Biochemist: What is the target, and where does the antibody sit on it?

Structural biologist: It is a MIP18 family-like domain-containing protein. The site is mostly loops, with some helix, and mixes acidic side chains with prolines and hydrophobic residues.

Biochemist: The target sequence is: MSVETPPMEGAPLIRPSSTDHPLHEQIVEACRSVFDPEIPVNIYDLGLIYTIEISDEAEVDIIMTLTAPGCPVAGEMPGWVAEAVEPLPGVKQVNVALTWEPPWGMEMMSDEARLELGFM

The starting antibody Fv, numbered sequentially along each chain, is: VH: QVQLVQSGAEVKKPGSSVKVSCKASGGTFDYLSFSWVRQAPGQGLEYLGYILVYLGYSRYNQKFKGRVTITADKSTSTAYMELSSLRSEDTAVYYCARGDEDGYYGEYLAYWGQGTMVTVSS VL: DVVMTQSPLSLPVTLGQPASISCRSSQSVLYQGSVNLLYWFQQRPGQSPRRLIYKASNRSSGVPDRFSGSGSGTDFTLKISRVEAEDVGVYYCMQSVQFPYTFGQGTKLEIK

The predicted pose of the binder on its target:
């Protein structure tokens, strides 16, 4: 008898997002191509993307954070997110903004990320 | 003023363990990362691993599989490196180092401790 | 592991003359296509290492402007425009693009 534990919902994207928009999943996958060099997890599963909002005109607004001071690529990361999303078919414009509220914490990681890092 | 002060030199027998401490002052310890680097006499630098204190996540160079453990104690602002099953080849100066805290743009290995000589001999 | 290869390994230099140290990586240290995670350290005799350069070309705070770093991808250079007596020591490059982070073998700079 196999028991499949359902994926835990909702650690990433702690703010309301355009999850039912046709472009949403492609944008999530683009964010998954961006990594933190110290934490071997993509930044989406790490929980650094707080919201993905997509307008009817396919303008994408992403709000993200950083794990902590001292990350050597922190200044580059919003640009990497924009560069990953901008070329996606159907995306008209991408804006990526940083926020410090709420401060990032381990509870924002996906269950897969927490398991991979040994926090479960 | 940033300061990393390491524990004193140690002489150890093969097969034993050593635990080196690194007391940090200046900055906010909980938000720091600490690296451990060693240097055998007359040799270059070798990276052992790091700890991200804020996350409680440690990562180790596979070369030292199962022998190195890196920890931190927030209550004493002290990072630790423990090396087990010591061999004569582990004779080296062991350094702790941390990044700087220049906002979100800090960089690796900005500040170094004075080093701890560990001598492994029978 | 990424292998870092420095040349020369020994560098005798006359005071006041320039010095140049090469570092080559076995694979690109250009992270995510945009930033070179390449560092230079100086270790004076009997001292702990000191970071000179981060991200290939940025001087650390307090490092004299006679030190400069350049390069991209796999080939990097540390230059000292005019060598001073205090520059004696061993210089190391390091990559942080792939764990474990690795250092070059070191270049020993001496005054001849």
């Amino acid at each position: 008898m196999s028991v499949e534990t359902p994926p835990m919902e909702g650690a990433p994207l702690i703010r309301p997002s355009s999850t039912d928009h046709p472009l949403h999943e492609q944008i999530v996958e683009a964010c998954r191509s961006v990594f933190d060099p110290e934490i071997p997890v993509n930044i989406y599963d790490l929980g650094l993307i707080y919201t993905i909002e997509i307008s009817d005109e396919a303008e994408v607004d992403i709000i993200m954070t950083l794990t902590a001071p001292g990350c050597p690529v922190a200044g580059e990361m919003p640009g990497w997110v924009a560069e990953a999303v901008e070329p996606l078919p159907g995306v008209k414009q991408v804006n990526v903004a940083l926020t410090w509220e709420p401060p990032w914490g381990m509870e924002m990681m996906s269950d897969e990320a927490r398991l991979e890092l040994g926090f479960m | 003023q940033v300061q990393l002060v390491q524990s004193g030199a140690e002489v150890k027998k093969p097969g034993s363990s050593v635990k080196v401490s690194c007391k940090a002052s200046g900055g906010t310890f909980d938000y720091l990362s600490f690296s451990w680097v060693r240097q055998a006499p007359g040799q270059g630098l070798e990276y052992l691993g790091y700890i991200l204190v804020y996350l409680g996540y440690s990562r180790y160079n596979q070369k030292f599989k199962g022998r190195v453990t890196i920890t931190a104690d927030k209550s004493t602002s002290t990072a630790y490196m423990e090396l087990s099953s010591l061999r004569s080849e582990d004779t080296a100066v062991y350094y702790c180092a941390r990044g700087d805290e220049d906002g979100y743009y800090g960089e690796y290995l900005a500040y170094w401790g004075q080093g701890t000589m560990v001598t492994v001999s029978s | 592991d990424v292998v870092m290869t420095q040349s020369p390994l020994s560098l005798p230099v006359t005071l006041g003359q320039p010095a140049s140290i090469s570092c080559r990586s076995s694979q690109s240290v250009l992270y995510q296509g945009s930033v070179n995670l390449l560092y230079w350290f100086q270790q004076r005799p009997g001292q702990s290492p000191r970071r000179l350069i981060y991200k290939a070309s940025n001087r650390s705070s307090g490092v004299p402007d006679r030190f400069s770093g350049s390069g991209s991808g796999t080939d990097f250079t540390l230059k000292i425009s005019r060598v001073e007596a205090e520059d004696v020591g061993v210089y190391y490059c390091m990559q942080s693009v792939q764990f474990p982070y690795t250092f070059g073998q070191g270049t020993k700079l001496e005054i001849k």

Structural biologist: The structures are models, so every effect on binding is predicted rather than measured.

Biochemist: What does light-chain Y31N do?

Structural biologist: The tyrosine in CDR-L1 lies against target P37 and W80 and hydrogen-bonds to the F35 backbone. The variant is expected to be a weaker binder. It cannot be placed reliably, so lost ring packing is only a plausible cause.

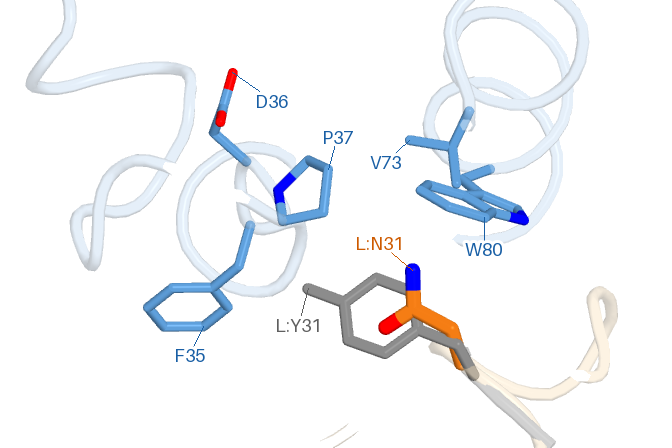
Light-chain Y31N near target F35, P37 and W80, with the old side chain gray, the new one orange and target residues blue. The close-ups each come from a single predicted structure, whose polar contacts are dashed; the text counts only contacts that most of the models share.

Biochemist: And heavy-chain Y57I?

Structural biologist: This CDR-H2 tyrosine touches target P40, L117 and F119. With isoleucine, the modelled interaction gets weaker. The new geometry is uncertain, but a branched side chain may cover that patch less well.

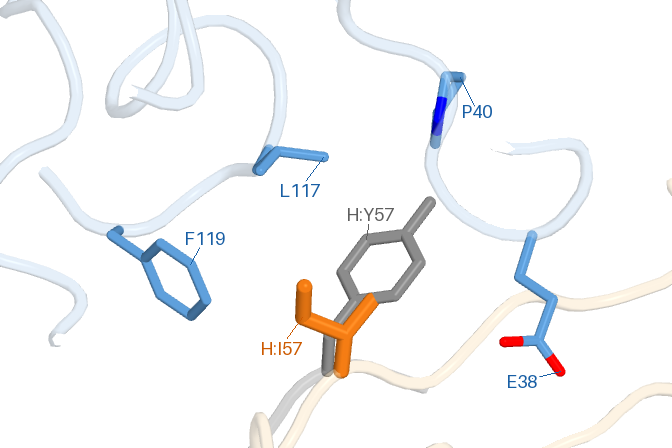
Heavy-chain Y57I beside target P40, L117 and F119.

Biochemist: What about heavy-chain R59T?

Structural biologist: The arginine, also in CDR-H2, rests on target P40. Predicted binding stays about the same. Threonine makes no lasting contact, suggesting that the arginine's packing contributes little. The starting design stays.

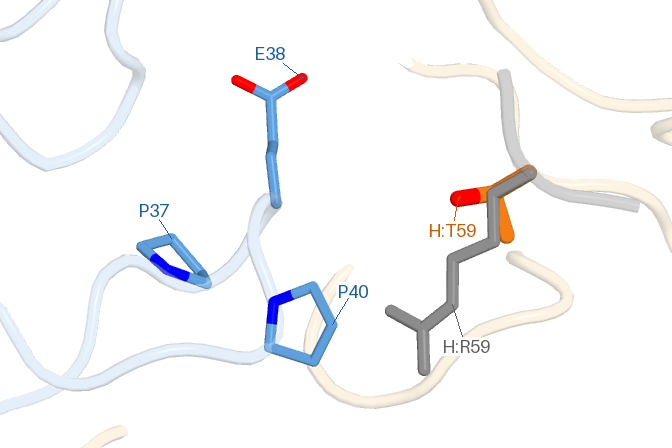
Heavy-chain R59T near target P40.

Biochemist: How does heavy-chain Y108K fare?

Structural biologist: The CDR-H3 tyrosine contacts target E38 and P72, hydrogen-bonding to E38. The modelled interaction gets stronger, making this the best design so far. Lysine lies along E38 and forms a salt bridge with it, so charge pairing probably outweighs the lost proline contact.

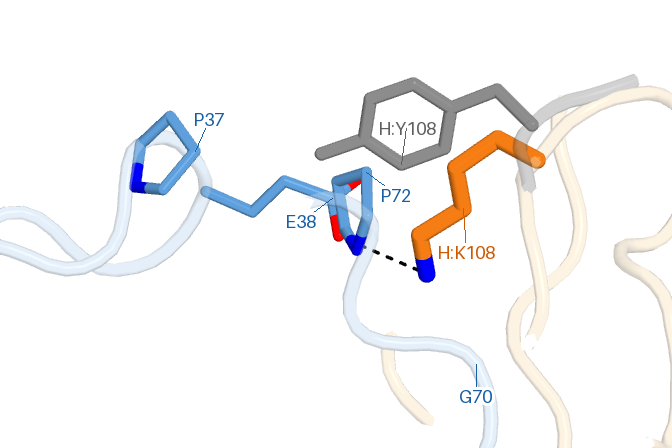
Heavy-chain Y108K with target E38 and P72.

Biochemist: With that lysine carried forward, what does heavy-chain Y57P do?

Structural biologist: Here the tyrosine touches target P40 and L117. This variant is expected to be a far weaker binder. No dependable arrangement emerges, but proline removes the aromatic ring and may also distort the loop.

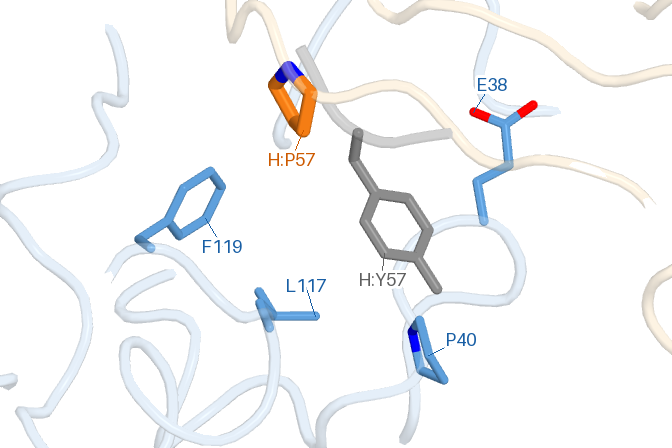
Heavy-chain Y57P near target P40 and L117.

Biochemist: And heavy-chain Y57V?

Structural biologist: It replaces the same ring on target P40 and L117, and the modelled interaction gets weaker. Valine touches only target F119, and seems too short to span the patch.

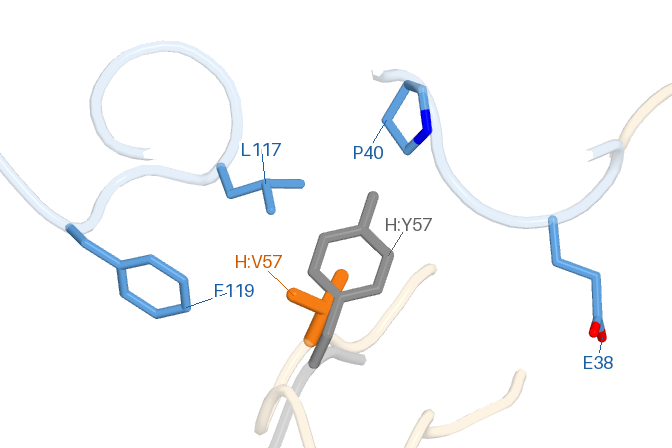
Heavy-chain Y57V with target P40, L117 and F119.

Biochemist: What happens with heavy-chain L55Q?

Structural biologist: This CDR-H2 leucine sits against target I39, W104 and F119. The variant is expected to be a stronger binder and becomes the best design so far. Glutamine keeps I39 and W104 and adds packing and a hydrogen bond with target T67. The antibody also shifts: heavy-chain Y54 gains target P69 and a hydrogen bond to the W104 backbone, while heavy-chain Y57 reaches target I39. Both the polar contact and the repositioning may help.

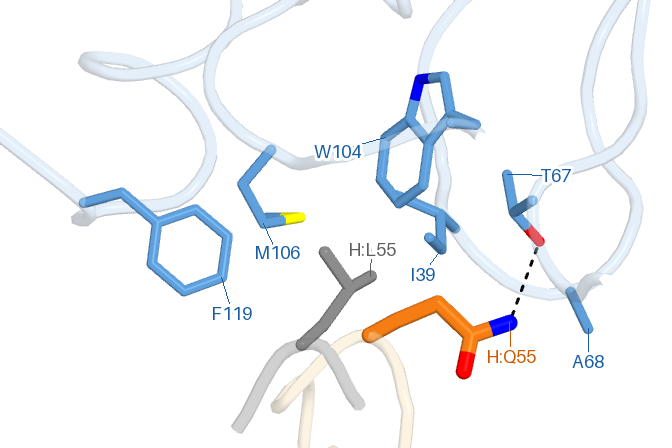
Heavy-chain L55Q among target I39, T67, W104 and F119.

Biochemist: Keeping both replacements, what about heavy-chain Y54H?

Structural biologist: The tyrosine has those contacts with target P69 and the W104 backbone. The modelled interaction gets weaker. Histidine retains the hydrogen bond but touches target A68 and W104 instead of P69. Heavy-chain R59 and Y105 also lose target P40 and E76, respectively, so the smaller ring may unsettle the wider fit.

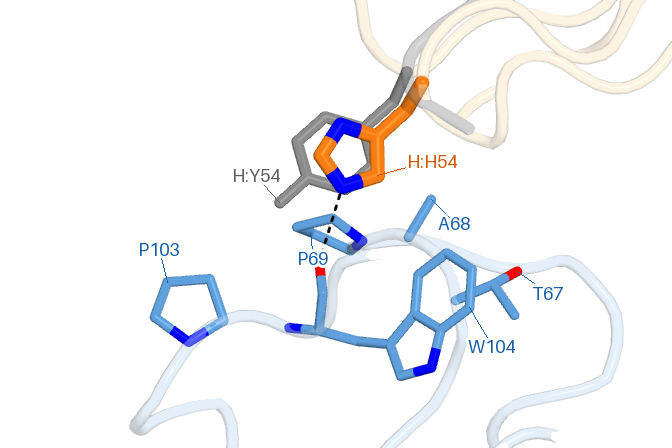
Heavy-chain Y54H beside target A68, P69 and W104.

Biochemist: What does light-chain Q32Y change?

Structural biologist: The CDR-L1 glutamine leans on target W80. A weaker binder is expected. Yet tyrosine touches target V34 and W80 and hydrogen-bonds to the S33 and F35 backbones, and other contacts appear elsewhere. Losses may outweigh these gains: heavy-chain Y54 leaves target P69, and heavy-chain Y105 loses target P37 and its hydrogen bond to E76.

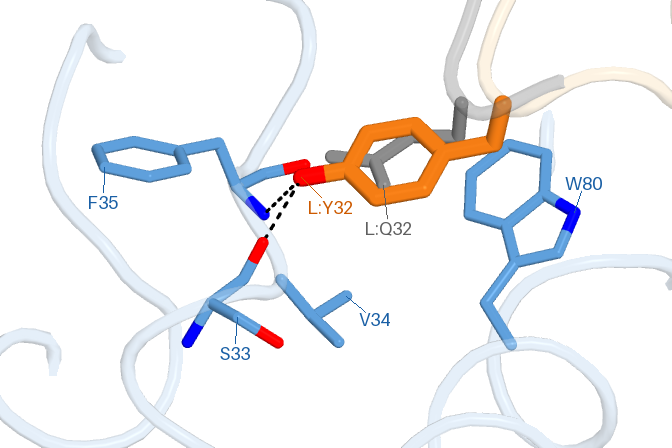
Light-chain Q32Y with target S33, V34, F35 and W80.

Biochemist: And heavy-chain Y50F?

Structural biologist: This CDR-H2 tyrosine hydrogen-bonds to the backbone of target E38. The modelled interaction is essentially unchanged. Phenylalanine only grazes E38, and heavy-chain R59 loses target P40, so both original contacts seem dispensable. The tyrosine stays.

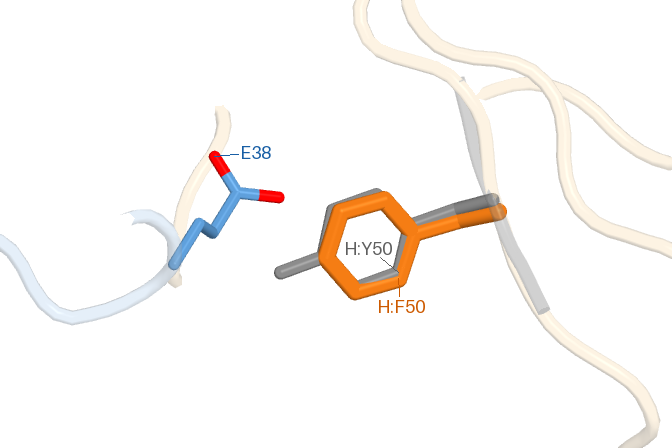
Heavy-chain Y50F next to target E38.

Biochemist: How about heavy-chain Y104S?

Structural biologist: In CDR-H3, the tyrosine contacts target L66 and M77 and hydrogen-bonds to D36. The variant is expected to be a weaker binder. Serine merely brushes target C71, probably lacking the reach to fill this space. Heavy-chain Y105 also loses its hydrogen bond to target E76.

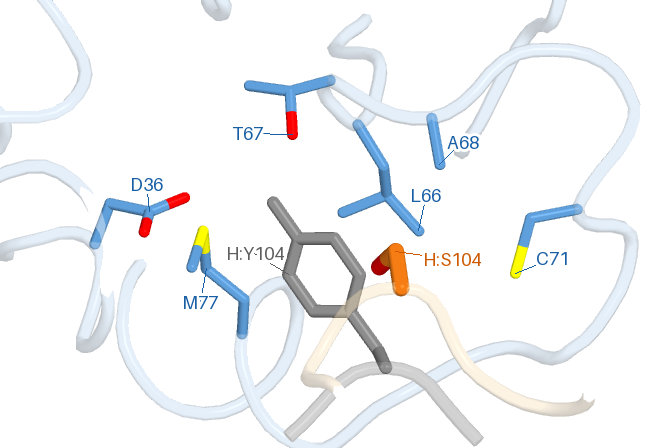
Heavy-chain Y104S among target D36, L66, C71 and M77.

Biochemist: What follows from light-chain Y31E?

Structural biologist: The tyrosine still meets target P37, W80 and the F35 backbone. The modelled interaction gets much weaker. Glutamate hardly reaches P37, and the salt bridge between light-chain K55 and target E76 disappears. Putting negative charge near an acidic surface probably compounds the loss of the ring.

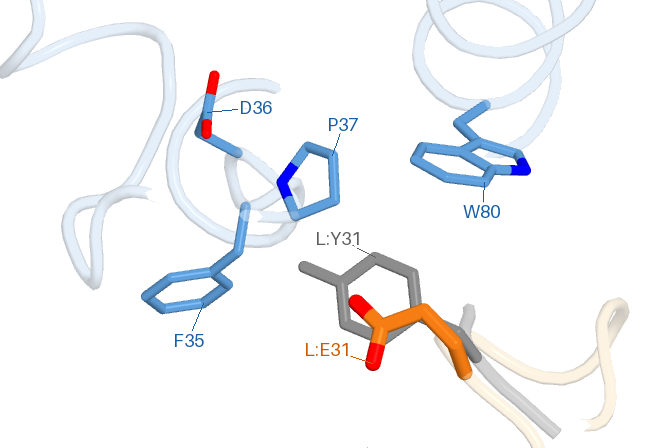
Light-chain Y31E near target F35, D36, P37 and W80.

Biochemist: And heavy-chain Y105W?

Structural biologist: This CDR-H3 tyrosine touches target P37, E76 and W80, with a hydrogen bond to E76. An about equally strong binder is expected. Tryptophan keeps P37 and W80 and trades E76 for target E38 and M77, apparently an even exchange. It is not carried forward.

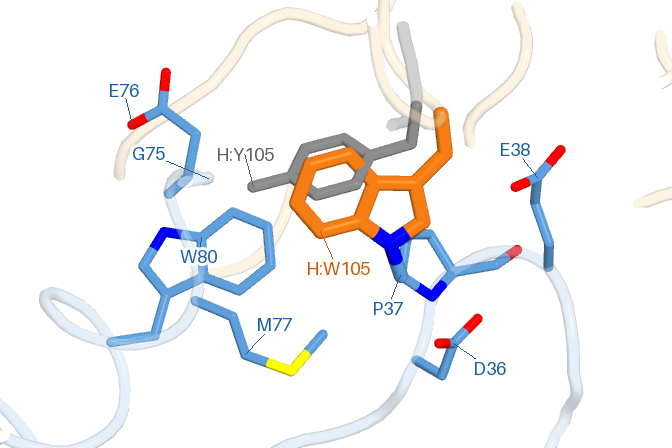
Heavy-chain Y105W among target P37, E38, E76, M77 and W80.

Biochemist: What does heavy-chain Y54F do?

Structural biologist: The tyrosine rests on target P69 and hydrogen-bonds to the W104 backbone. Without its hydroxyl, the modelled interaction gets weaker. Phenylalanine contacts target A68 and P69 but loses that bond. Since histidine keeps the bond and also falls short, this position probably needs both tyrosine's shape and its polar tip.

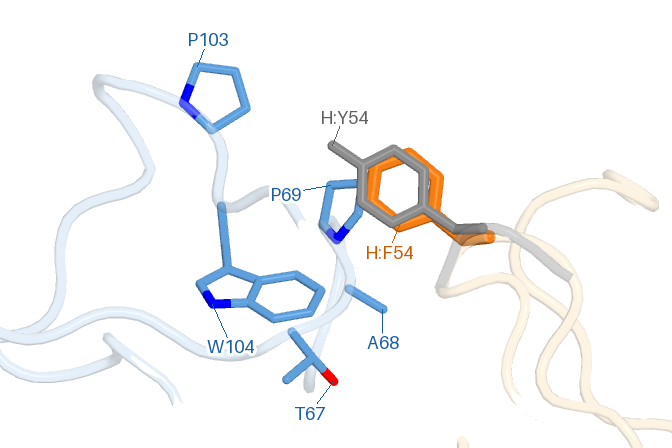
Heavy-chain Y54F with target A68, P69 and W104.

Biochemist: What about light-chain Y31V?

Structural biologist: This removes the tyrosine from target F35, P37 and W80, and the result is expected to be a weaker binder. Valine holds no persistent contact, suggesting that hydrophobicity without reach is insufficient. Heavy-chain hydrogen bonds to target W104 and E76 vanish too.

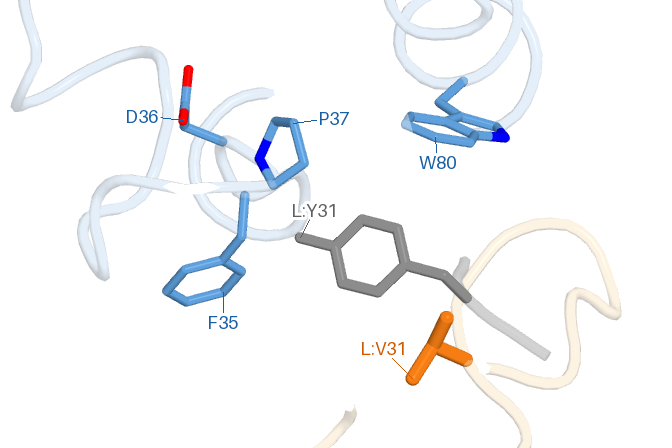
Light-chain Y31V beside target F35, P37 and W80.

Biochemist: How does heavy-chain Q55G fare?

Structural biologist: The glutamine fits against target I39, T67 and W104, hydrogen-bonding to T67. The modelled interaction gets far weaker. There is no trustworthy placement to inspect, but glycine presumably leaves a gap and loosens the loop.

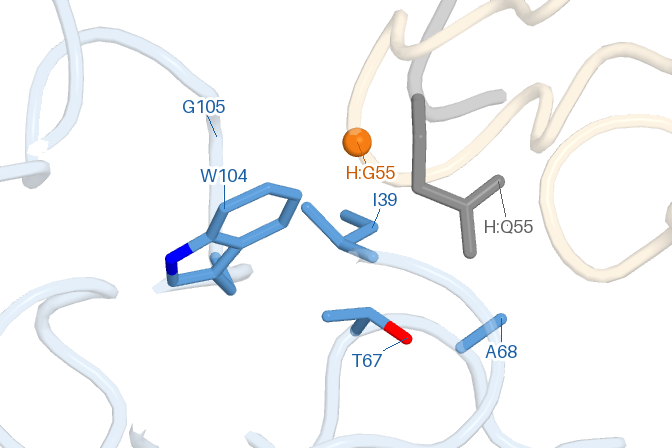
Heavy-chain Q55G near target I39, T67 and W104.

Biochemist: And light-chain Y31F?

Structural biologist: Again the tyrosine lies on target P37 and W80 and hydrogen-bonds to the F35 backbone. This variant is expected to be a stronger binder, and it is kept. Phenylalanine nestles against all three, while light-chain Q32 takes over the backbone bond and gains target V34. Light-chain S34 adds packing against target W80, although heavy-chain Y105 loses its bond to target E76. The ring seems to be what matters, given that asparagine, glutamate and valine all fall short.

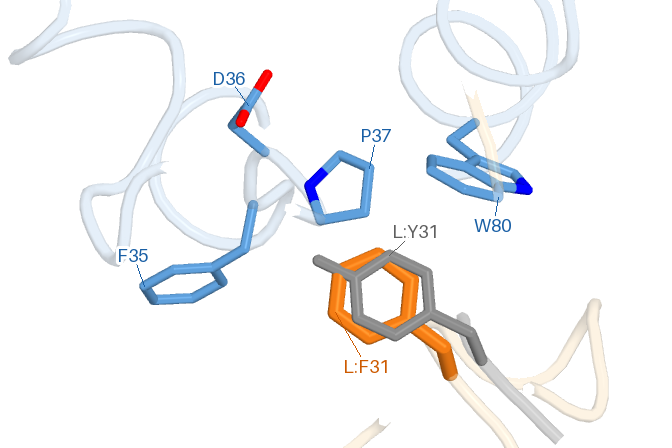
Light-chain Y31F with target F35, P37 and W80.

Biochemist: Which design is best overall?

Structural biologist: The one combining heavy-chain L55Q/Y108K with light-chain Y31F, which is expected to be a far stronger binder than the start and has a confidently modelled interface. Its sequence is: VH: QVQLVQSGAEVKKPGSSVKVSCKASGGTFDYLSFSWVRQAPGQGLEYLGYILVYQGYSRYNQKFKGRVTITADKSTSTAYMELSSLRSEDTAVYYCARGDEDGYYGEKLAYWGQGTMVTVSS VL: DVVMTQSPLSLPVTLGQPASISCRSSQSVLFQGSVNLLYWFQQRPGQSPRRLIYKASNRSSGVPDRFSGSGSGTDFTLKISRVEAEDVGVYYCMQSVQFPYTFGQGTKLEIK

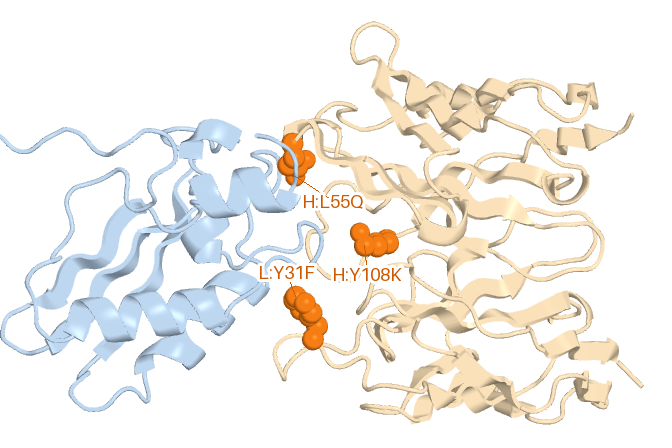
The whole final complex, with the target pale blue, the binder pale orange and the side chains that differ from the start as orange spheres.

Biochemist: So what does this target want from a binder?

Structural biologist: The predictions favor aromatic rings on its prolines and hydrophobic patches: phenylalanine at light-chain 31 against target F35, P37 and W80, and tyrosines at heavy-chain 54, 57 and 104 against target P69, P40 and L66, respectively. They also favor well-placed polar partners: lysine at heavy-chain 108 for target E38, glutamine at heavy-chain 55 for target T67, and the heavy-chain Y54 hydroxyl for the target's W104 backbone.

Heavy-chain 50, 59 and 105 look more tolerant, though each is judged on a single replacement. The predictions argue against trading the key rings for smaller side chains or putting tyrosine at light-chain 32, and most strongly against glutamate at light-chain 31, proline at heavy-chain 57 and glycine at heavy-chain 55.